Side-chain changes in a minibinder against CheD

Target, the probable chemoreceptor glutamine deamidase CheD from Halobacteria: MKTFTSTPDDAPGPERLLVGVSNYVVGTGEQTLVAYGLGACVSVVLYDESAGVGGVTHAMLPKQPRSGGMPGKYVDTSIESLLRDCVGSGAGFGDVEATIVGGATIFELKDLAAGAGERNVEAAREQLDALDVPVVAEAVGGEAGRTVELDVATGTVTVSTADGETEVL

Starting binder: PEVKTRFENEMAIVDVRAFVKDGKTYYDVVLVKEDENGDEHEAYKNTRTAFKSLALAEQVAREFFEQVKTIIEAHRAEQ

Structure prediction before any mutation:
């Protein structure tokens, strides 16, 4: 049985940036980037330790269709765009490492959205491989919703699940 | 728990619900399902972490509702 614990102040601010659905955010310095409520969505965390530059995506669908759409909405385009922006902020192209978080199955929606999380995770693995960015950790699948945080100053990735577990990756 | 904000369409209901613990107010984001008798049940919590800010909880709830909508719509288009 997990006990309820007090939640720290989680309001966004100058040093705590929210990565909203269909967005991606580059962080530097003392910033913390947070994506809440990853169900079937996938966040990819990119980080260059030597440059102190990182970023987080929050994508809902695996691949951008030919008709287009916001780059942050799709796993493939959000990763490419975030990598480009990290390099624009000082990251070395060959120095970036990735972590993949999310892609759960929401049981109550499985008839309406079967396989969505799995397709998002696979899209992330495929795009990161195509861009030659090593994946150094994953917290994916299962049924629990997740929150991911990147502490840009240290590169520490923290994942909290809906059932109360917290894991440092 | 008191419903503060509701996002809904034909397929899904997402609530921000307030509760009190140790004299302080917190907010949960929950997926709600209606049974065949019209009774509502909390079906899924997207996050275990309760929020101290109503505005943050509302933003998270809105985005979770958009996630559910978008994924269902994409799945239907592939049927």
């Amino acid at each position: 049985m997990k006990t309820f614990t007090s939640t720290p102040d989680d309001a966004p601010g100058p040093e705590r940036l929210l990565v909203g659905v269909s967005n991606y955010v580059v962080g530097t310095g003392e910033q913390t980037l947070v994506a809440y409520g990853l169900g079937a969505c996938v966040s990819v965390v990119l980080y260059d330790e030597s440059a102190g530059v990182g970023g987080v995506t929050h994508a809902m669908l695996p691949k951008q269709p030919r008709s287009g759409g916001m780059p942050g909405k799709y796993v493939d385009t959000s990763i490419e765009s975030l990598l480009r922006d990290c390099v624009g902020s000082g990251a070395g192209f060959g120095d970036v490492e990735a972590t993949i978080v999310g892609g759960a199955t929401i049981f109550e929606l499985k008839d309406l959205a079967a396989g969505a999380g799995e397709r998002n995770v696979e899209a992330a693995r495929e795009q990161l491989d195509a861009l030659d960015v090593p994946v150094v950790a994953e917290a994916v699948g299962g049924e629990a919703g997740r929150t991911v945080e990147l502490d840009v100053a240290t590169g520490t990735v923290t994942v909290s699940t809906a059932d109360g577990e917290t894991e440092v990756l | 728990p008191e419903v503060k904000t509701r996002f809904e369409n034909e397929m899904a209901i997402v609530d921000v619900r307030a509760f009190v613990k140790d004299g302080k107010t917190y907010y949960d984001v929950v997926l709600v399902k209606e049974d065949e008798n019209g009774d509502e049940h909390e079906a899924y919590k997207n996050t275990r972490t309760a929020f101290k800010s109503l505005a943050l909880a509302e933003q998270v709830a809105r985005e979770f509702f958009e996630q559910v909508k978008t994924i269902i719509e994409a799945h239907r288009a592939e049927q």

The binder's helix lies across target V21, the G37–C41 segment, M60 and a hydrophobic stretch from I106 to A114. A neighbouring binder strand and loop reach target Y36, G145, A162 and the N-terminal tail. All structures and effects described here are computed predictions, untested by experiment.

1. R48→N changes a binder loop arginine that rests against target A162 and G164. Once it is introduced, the predicted interaction strengthens. Asparagine keeps the A162 contact and hydrogen-bonds to the target backbone at M1, while main-chain bonds form from binder N48 and N46 to target T3 and R146, respectively. The shorter residue may let the loop settle closer. The change is kept.

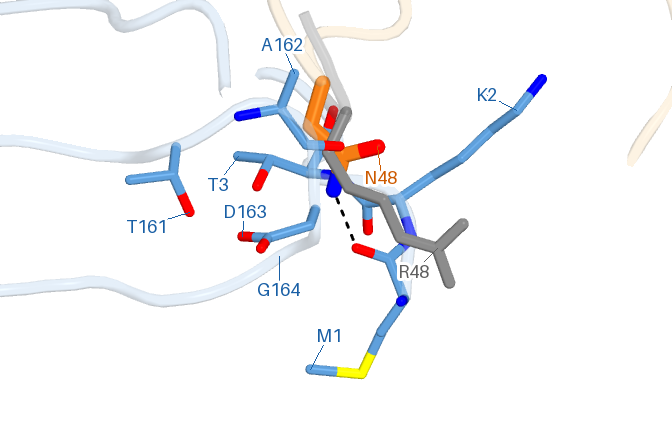
R48→N near target M1, T3 and A162, with the old side chain gray, the new one orange and target residues blue. Each close-up shows one of several predicted models, with close polar atoms joined by dashes; the text follows the consensus of the predictions, so the two can differ.

2. Y26→L replaces a binder strand tyrosine lying against target F4. Affinity is estimated to be close to that of the best design so far. Leucine makes no lasting target contact, which suggests that the aromatic pairing is dispensable. Y26 stays.

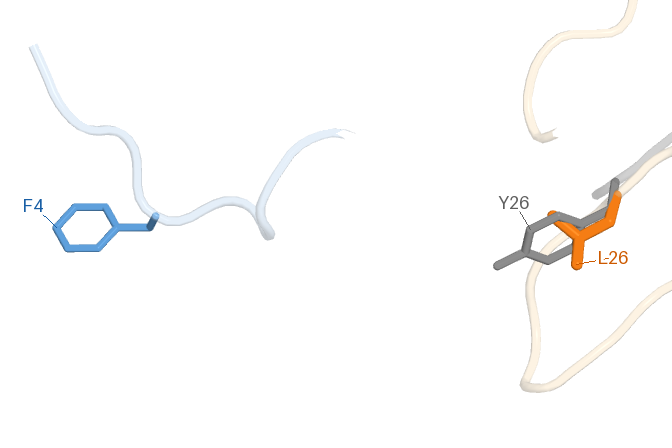
Y26→L beside target F4.

3. E66→V alters a binder helix glutamate touching target M60. Modelled binding is on par with the best design so far. Valine also meets M60, so this contact probably needs no charge. E66 stays.

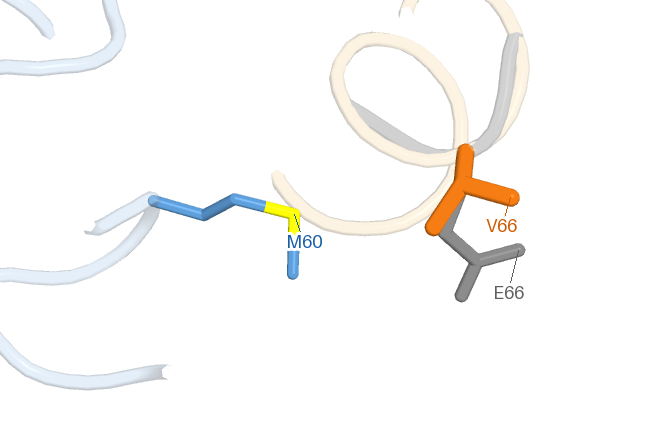
E66→V beside target M60.

4. E63→D shortens a binder helix residue that touches target G20 and V21 and hydrogen-bonds to the V21 backbone. Grafting it onto the best design so far improves the predicted grip. Aspartate preserves the bond and the V21 contact, perhaps at a lower cost in flexibility because it has less chain to immobilize. The change is kept.

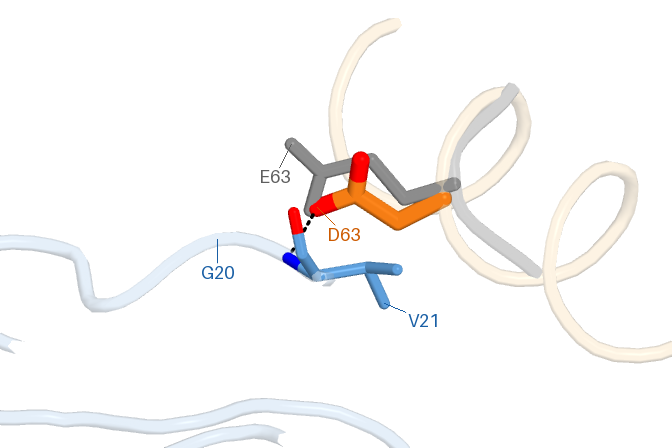
E63→D near target G20 and V21.

5. F51→Y adds a hydroxyl to a binder loop residue resting on target Y36. The change lowers predicted affinity. The ring still meets Y36, but the bonds from binder N46 and T47 to target R146 and T147 disappear. Accommodating the polar group may shift the loop. F51 stays.

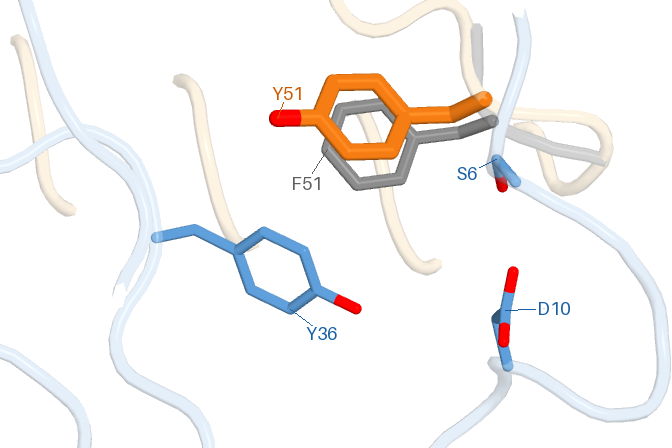
F51→Y near target S6, D10 and Y36.

6. K52→R exchanges a binder loop lysine that touches target D10. With arginine in place, the modelled interaction is about as strong as before. The new residue meets target T7 and makes a backbone hydrogen bond with T5, and binder F19, K21 and Y26 gain contact with target F4. These tail contacts apparently add little. K52 stays.

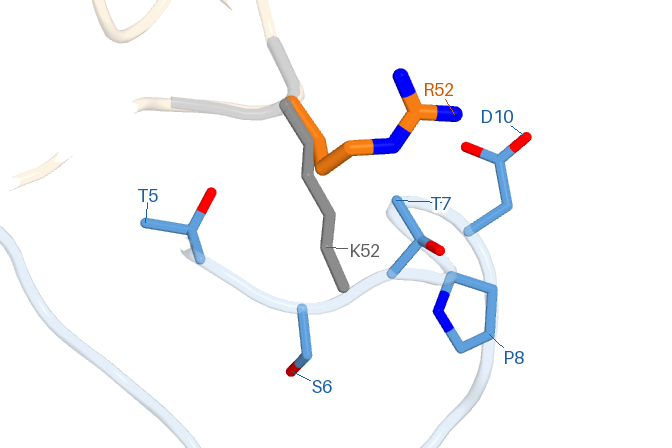
K52→R near target T5, T7 and D10.

7. Q67→T replaces a binder helix glutamine that hydrogen-bonds to the target backbone at G37, G39, A40 and C41. The variant's estimated affinity is close to that of the best design so far. Threonine gives up those bonds and sits against target C41 and M60. New packing, including binder I71 against target A116, may compensate. Q67 stays.

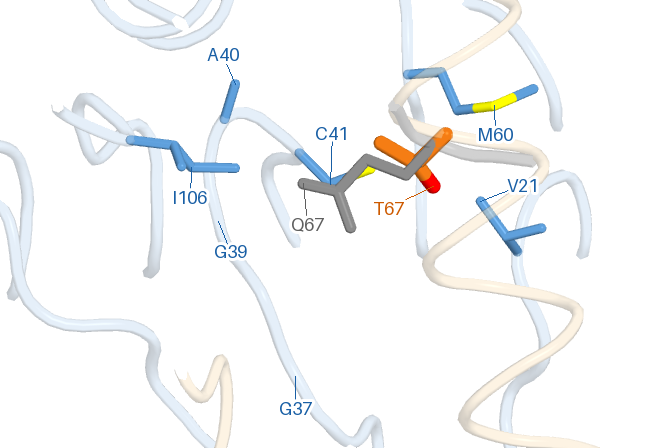
Q67→T near target G37, G39, A40, C41 and M60.

8. N46→Q lengthens a binder loop residue that bonds to the backbone of target G37 and pairs its main chain with target R146. Computed binding is weaker than for the best design so far. Glutamine holds on to G37, but the R146 pairing is lost, as is the bond from binder T47 to target T147. The extra methylene probably pushes the loop out of alignment. The change is dropped.

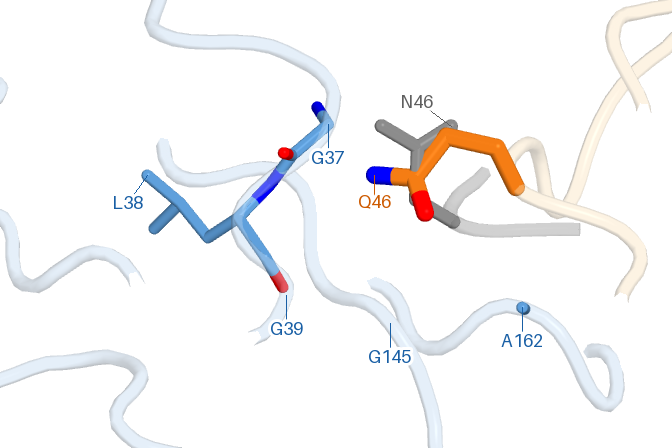
N46→Q near target G37, L38 and G145.

9. Q67→Y puts an aromatic ring where the binder's glutamine bonds to the target's G37–C41 backbone. This change greatly loosens the predicted grip. Tyrosine touches target A40, C41, M60 and I106 but bonds only to A40, and binder I71 and A74 lose contact with target A40 and L61. Since threonine is tolerated without the bonds, excess bulk is the likelier cause. Q67 stays.

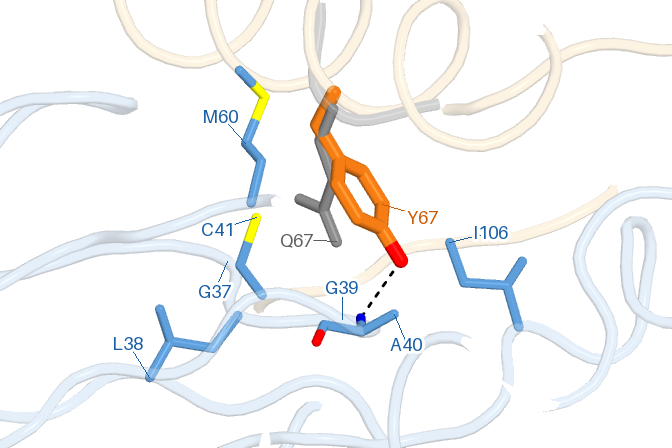
Q67→Y near target A40, C41, M60 and I106.

10. D63→S removes the binder carboxylate that bonds to the backbone of target V21. The result is a large fall in predicted affinity. Serine still touches V21 but forms no hydrogen bond, and binder E66 loses target M60. Both acidic residues make the bond, so serine probably lacks the necessary reach or charge. D63 stays.

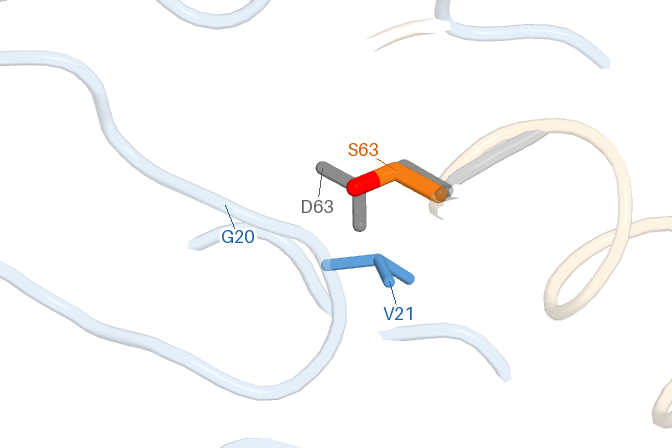
D63→S near target G20 and V21.

11. N46→P replaces the binder asparagine that engages target G37 and R146. Once proline is introduced, the computed interaction strengthens. The hydrogen bond to G37 goes, but the ring rests on that glycine and the main-chain bond to R146 survives. Binder F64, E66 and I71 gain contacts with target I106, V21 and A116, respectively. Proline's restricted backbone may hold the loop in its bound shape. The change is kept.

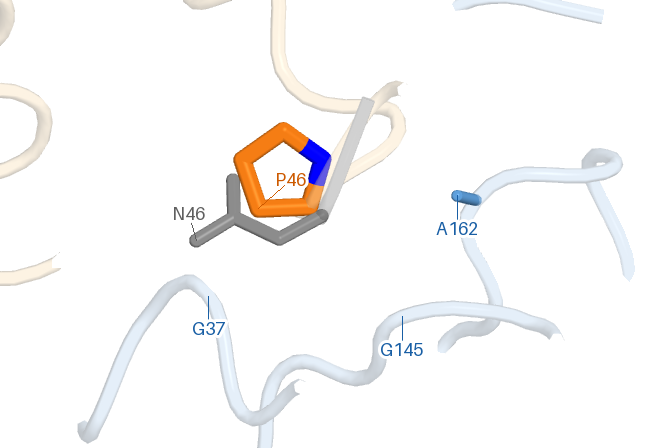
N46→P near target G37, G145 and A162.

12. Y44→Q changes a binder strand tyrosine that lies on target I106 and bonds to the backbone at E143 and G145. Affinity is estimated to remain near that of the best design so far. Glutamine bonds to the target backbone at F107 and E143. The new bond may offset the losses, which include binder P46's contacts with target G37 and R146, though the contacts do not fully explain the result. Y44 stays.

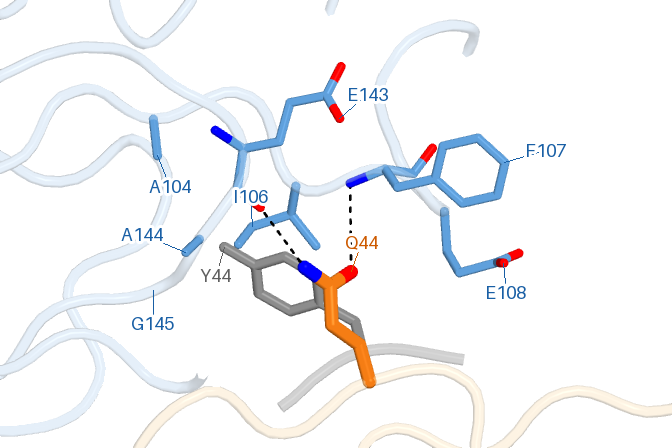
Y44→Q near target I106, F107, E143 and G145.

13. K52→R is now made in the design containing P46, where the lysine only grazes target S6, T7, D9 and D10. Predicted binding is comparable to that of the best design so far. Arginine finds no stable partner, consistent with a peripheral position. K52 stays.

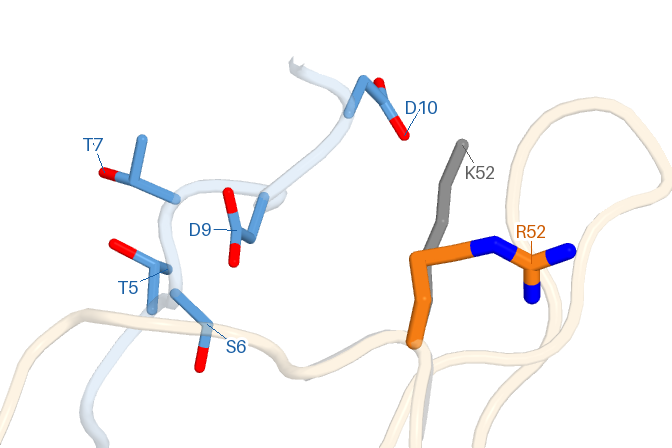
K52→R near target S6, T7, D9 and D10.

14. H75→F replaces a binder helix histidine set against target L112, A113 and A114. Adding it to the best design so far leaves the modelled grip essentially unchanged. Phenylalanine covers the same residues, suggesting that either ring serves regardless of polarity. H75 stays.

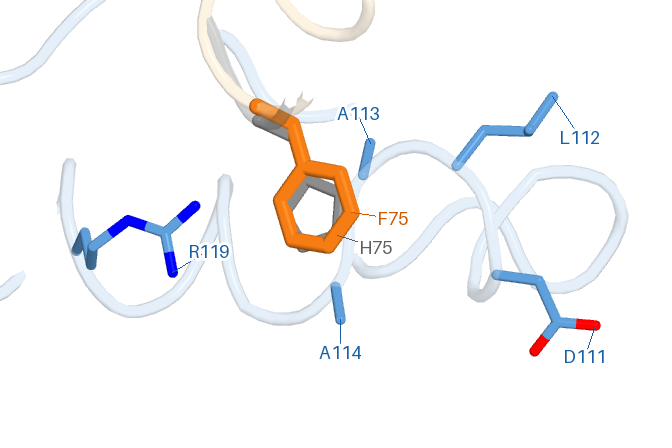
H75→F near target L112, A113 and A114.

15. Y26→V puts a small branched side chain in place of the binder ring touching target F4. It keeps predicted affinity about level. Like leucine, valine has no persistent target contact, again implying that this position contributes little. Y26 stays.

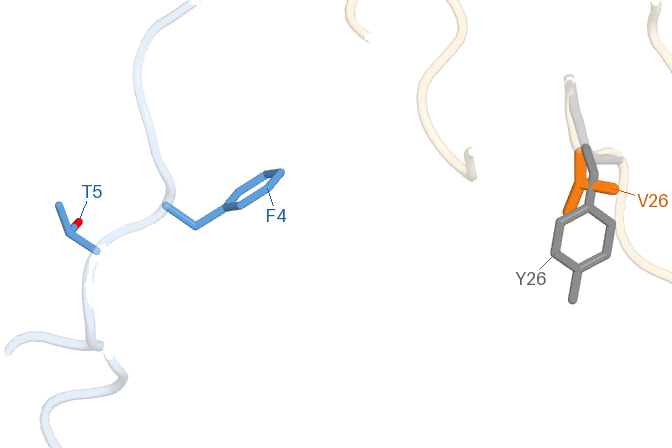
Y26→V near target F4 and T5.

16. K45→F removes a positive charge in the binder loop close to the similarly charged target K2. Once it is introduced, the predicted interaction persists much as before. Phenylalanine leans on K2, binder L56 gains target D9, and binder I71 loses target A116. The repulsion may be too weak for its removal to matter. K45 stays.

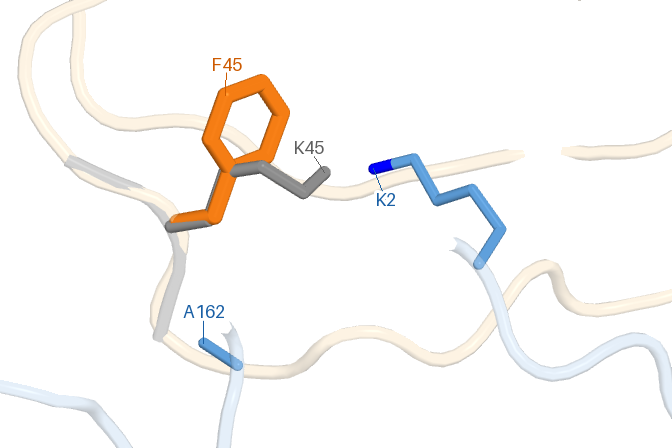
K45→F near target K2 and A162.

17. V60→R replaces a binder helix valine seated on target Y36. Affinity is estimated to be far lower than that of the best design so far. Arginine still touches Y36, but binder Q67 and I71 lose their packing against target G39 and A116. A long, charged side chain probably fits poorly in this nonpolar contact and displaces the helix. V60 stays.

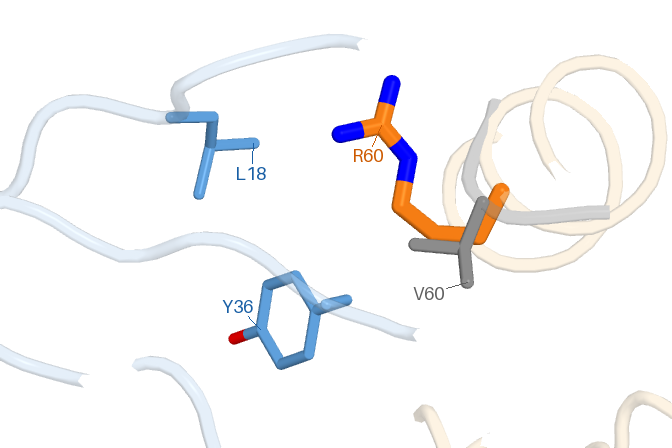
V60→R near target L18 and Y36.

The best design overall carries N46→P/R48→N/E63→D. It is predicted to bind far better than the start, and its interface is modelled with confidence.

Final binder: PEVKTRFENEMAIVDVRAFVKDGKTYYDVVLVKEDENGDEHEAYKPTNTAFKSLALAEQVARDFFEQVKTIIEAHRAEQ

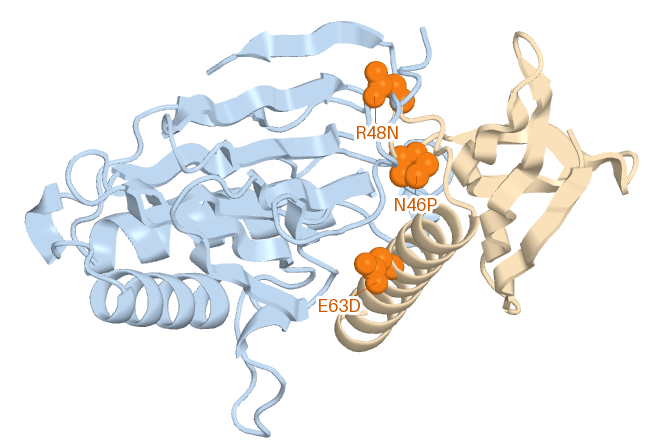
The final complex, with the target pale blue, the binder pale orange and the side chains from N46→P/R48→N/E63→D as orange spheres.

Along the binder helix, the predictions favor an acidic residue at 63, preferably aspartate, to bond with the backbone of target V21. They also favor compact, nonpolar valine at 60 against target Y36, and a modestly sized glutamine or threonine at 67 beside target C41. Binder F64, V68, I71 and I72 cover the target's hydrophobic I106–A116 stretch, although no variant tests them.

In the binder loop, the predictions favor proline at 46 against target G37, asparagine at 48 near target A162, and phenylalanine at 51 against target Y36. Binder positions 26, 44, 45, 52, 66 and 75 tolerate the replacements tried. The residues to avoid are glutamine at 46, tyrosine at 51 and, above all, arginine at 60, serine at 63 and tyrosine at 67. Overall, the modelled target appears to reward a close, uncrowded fit more than additional contacts.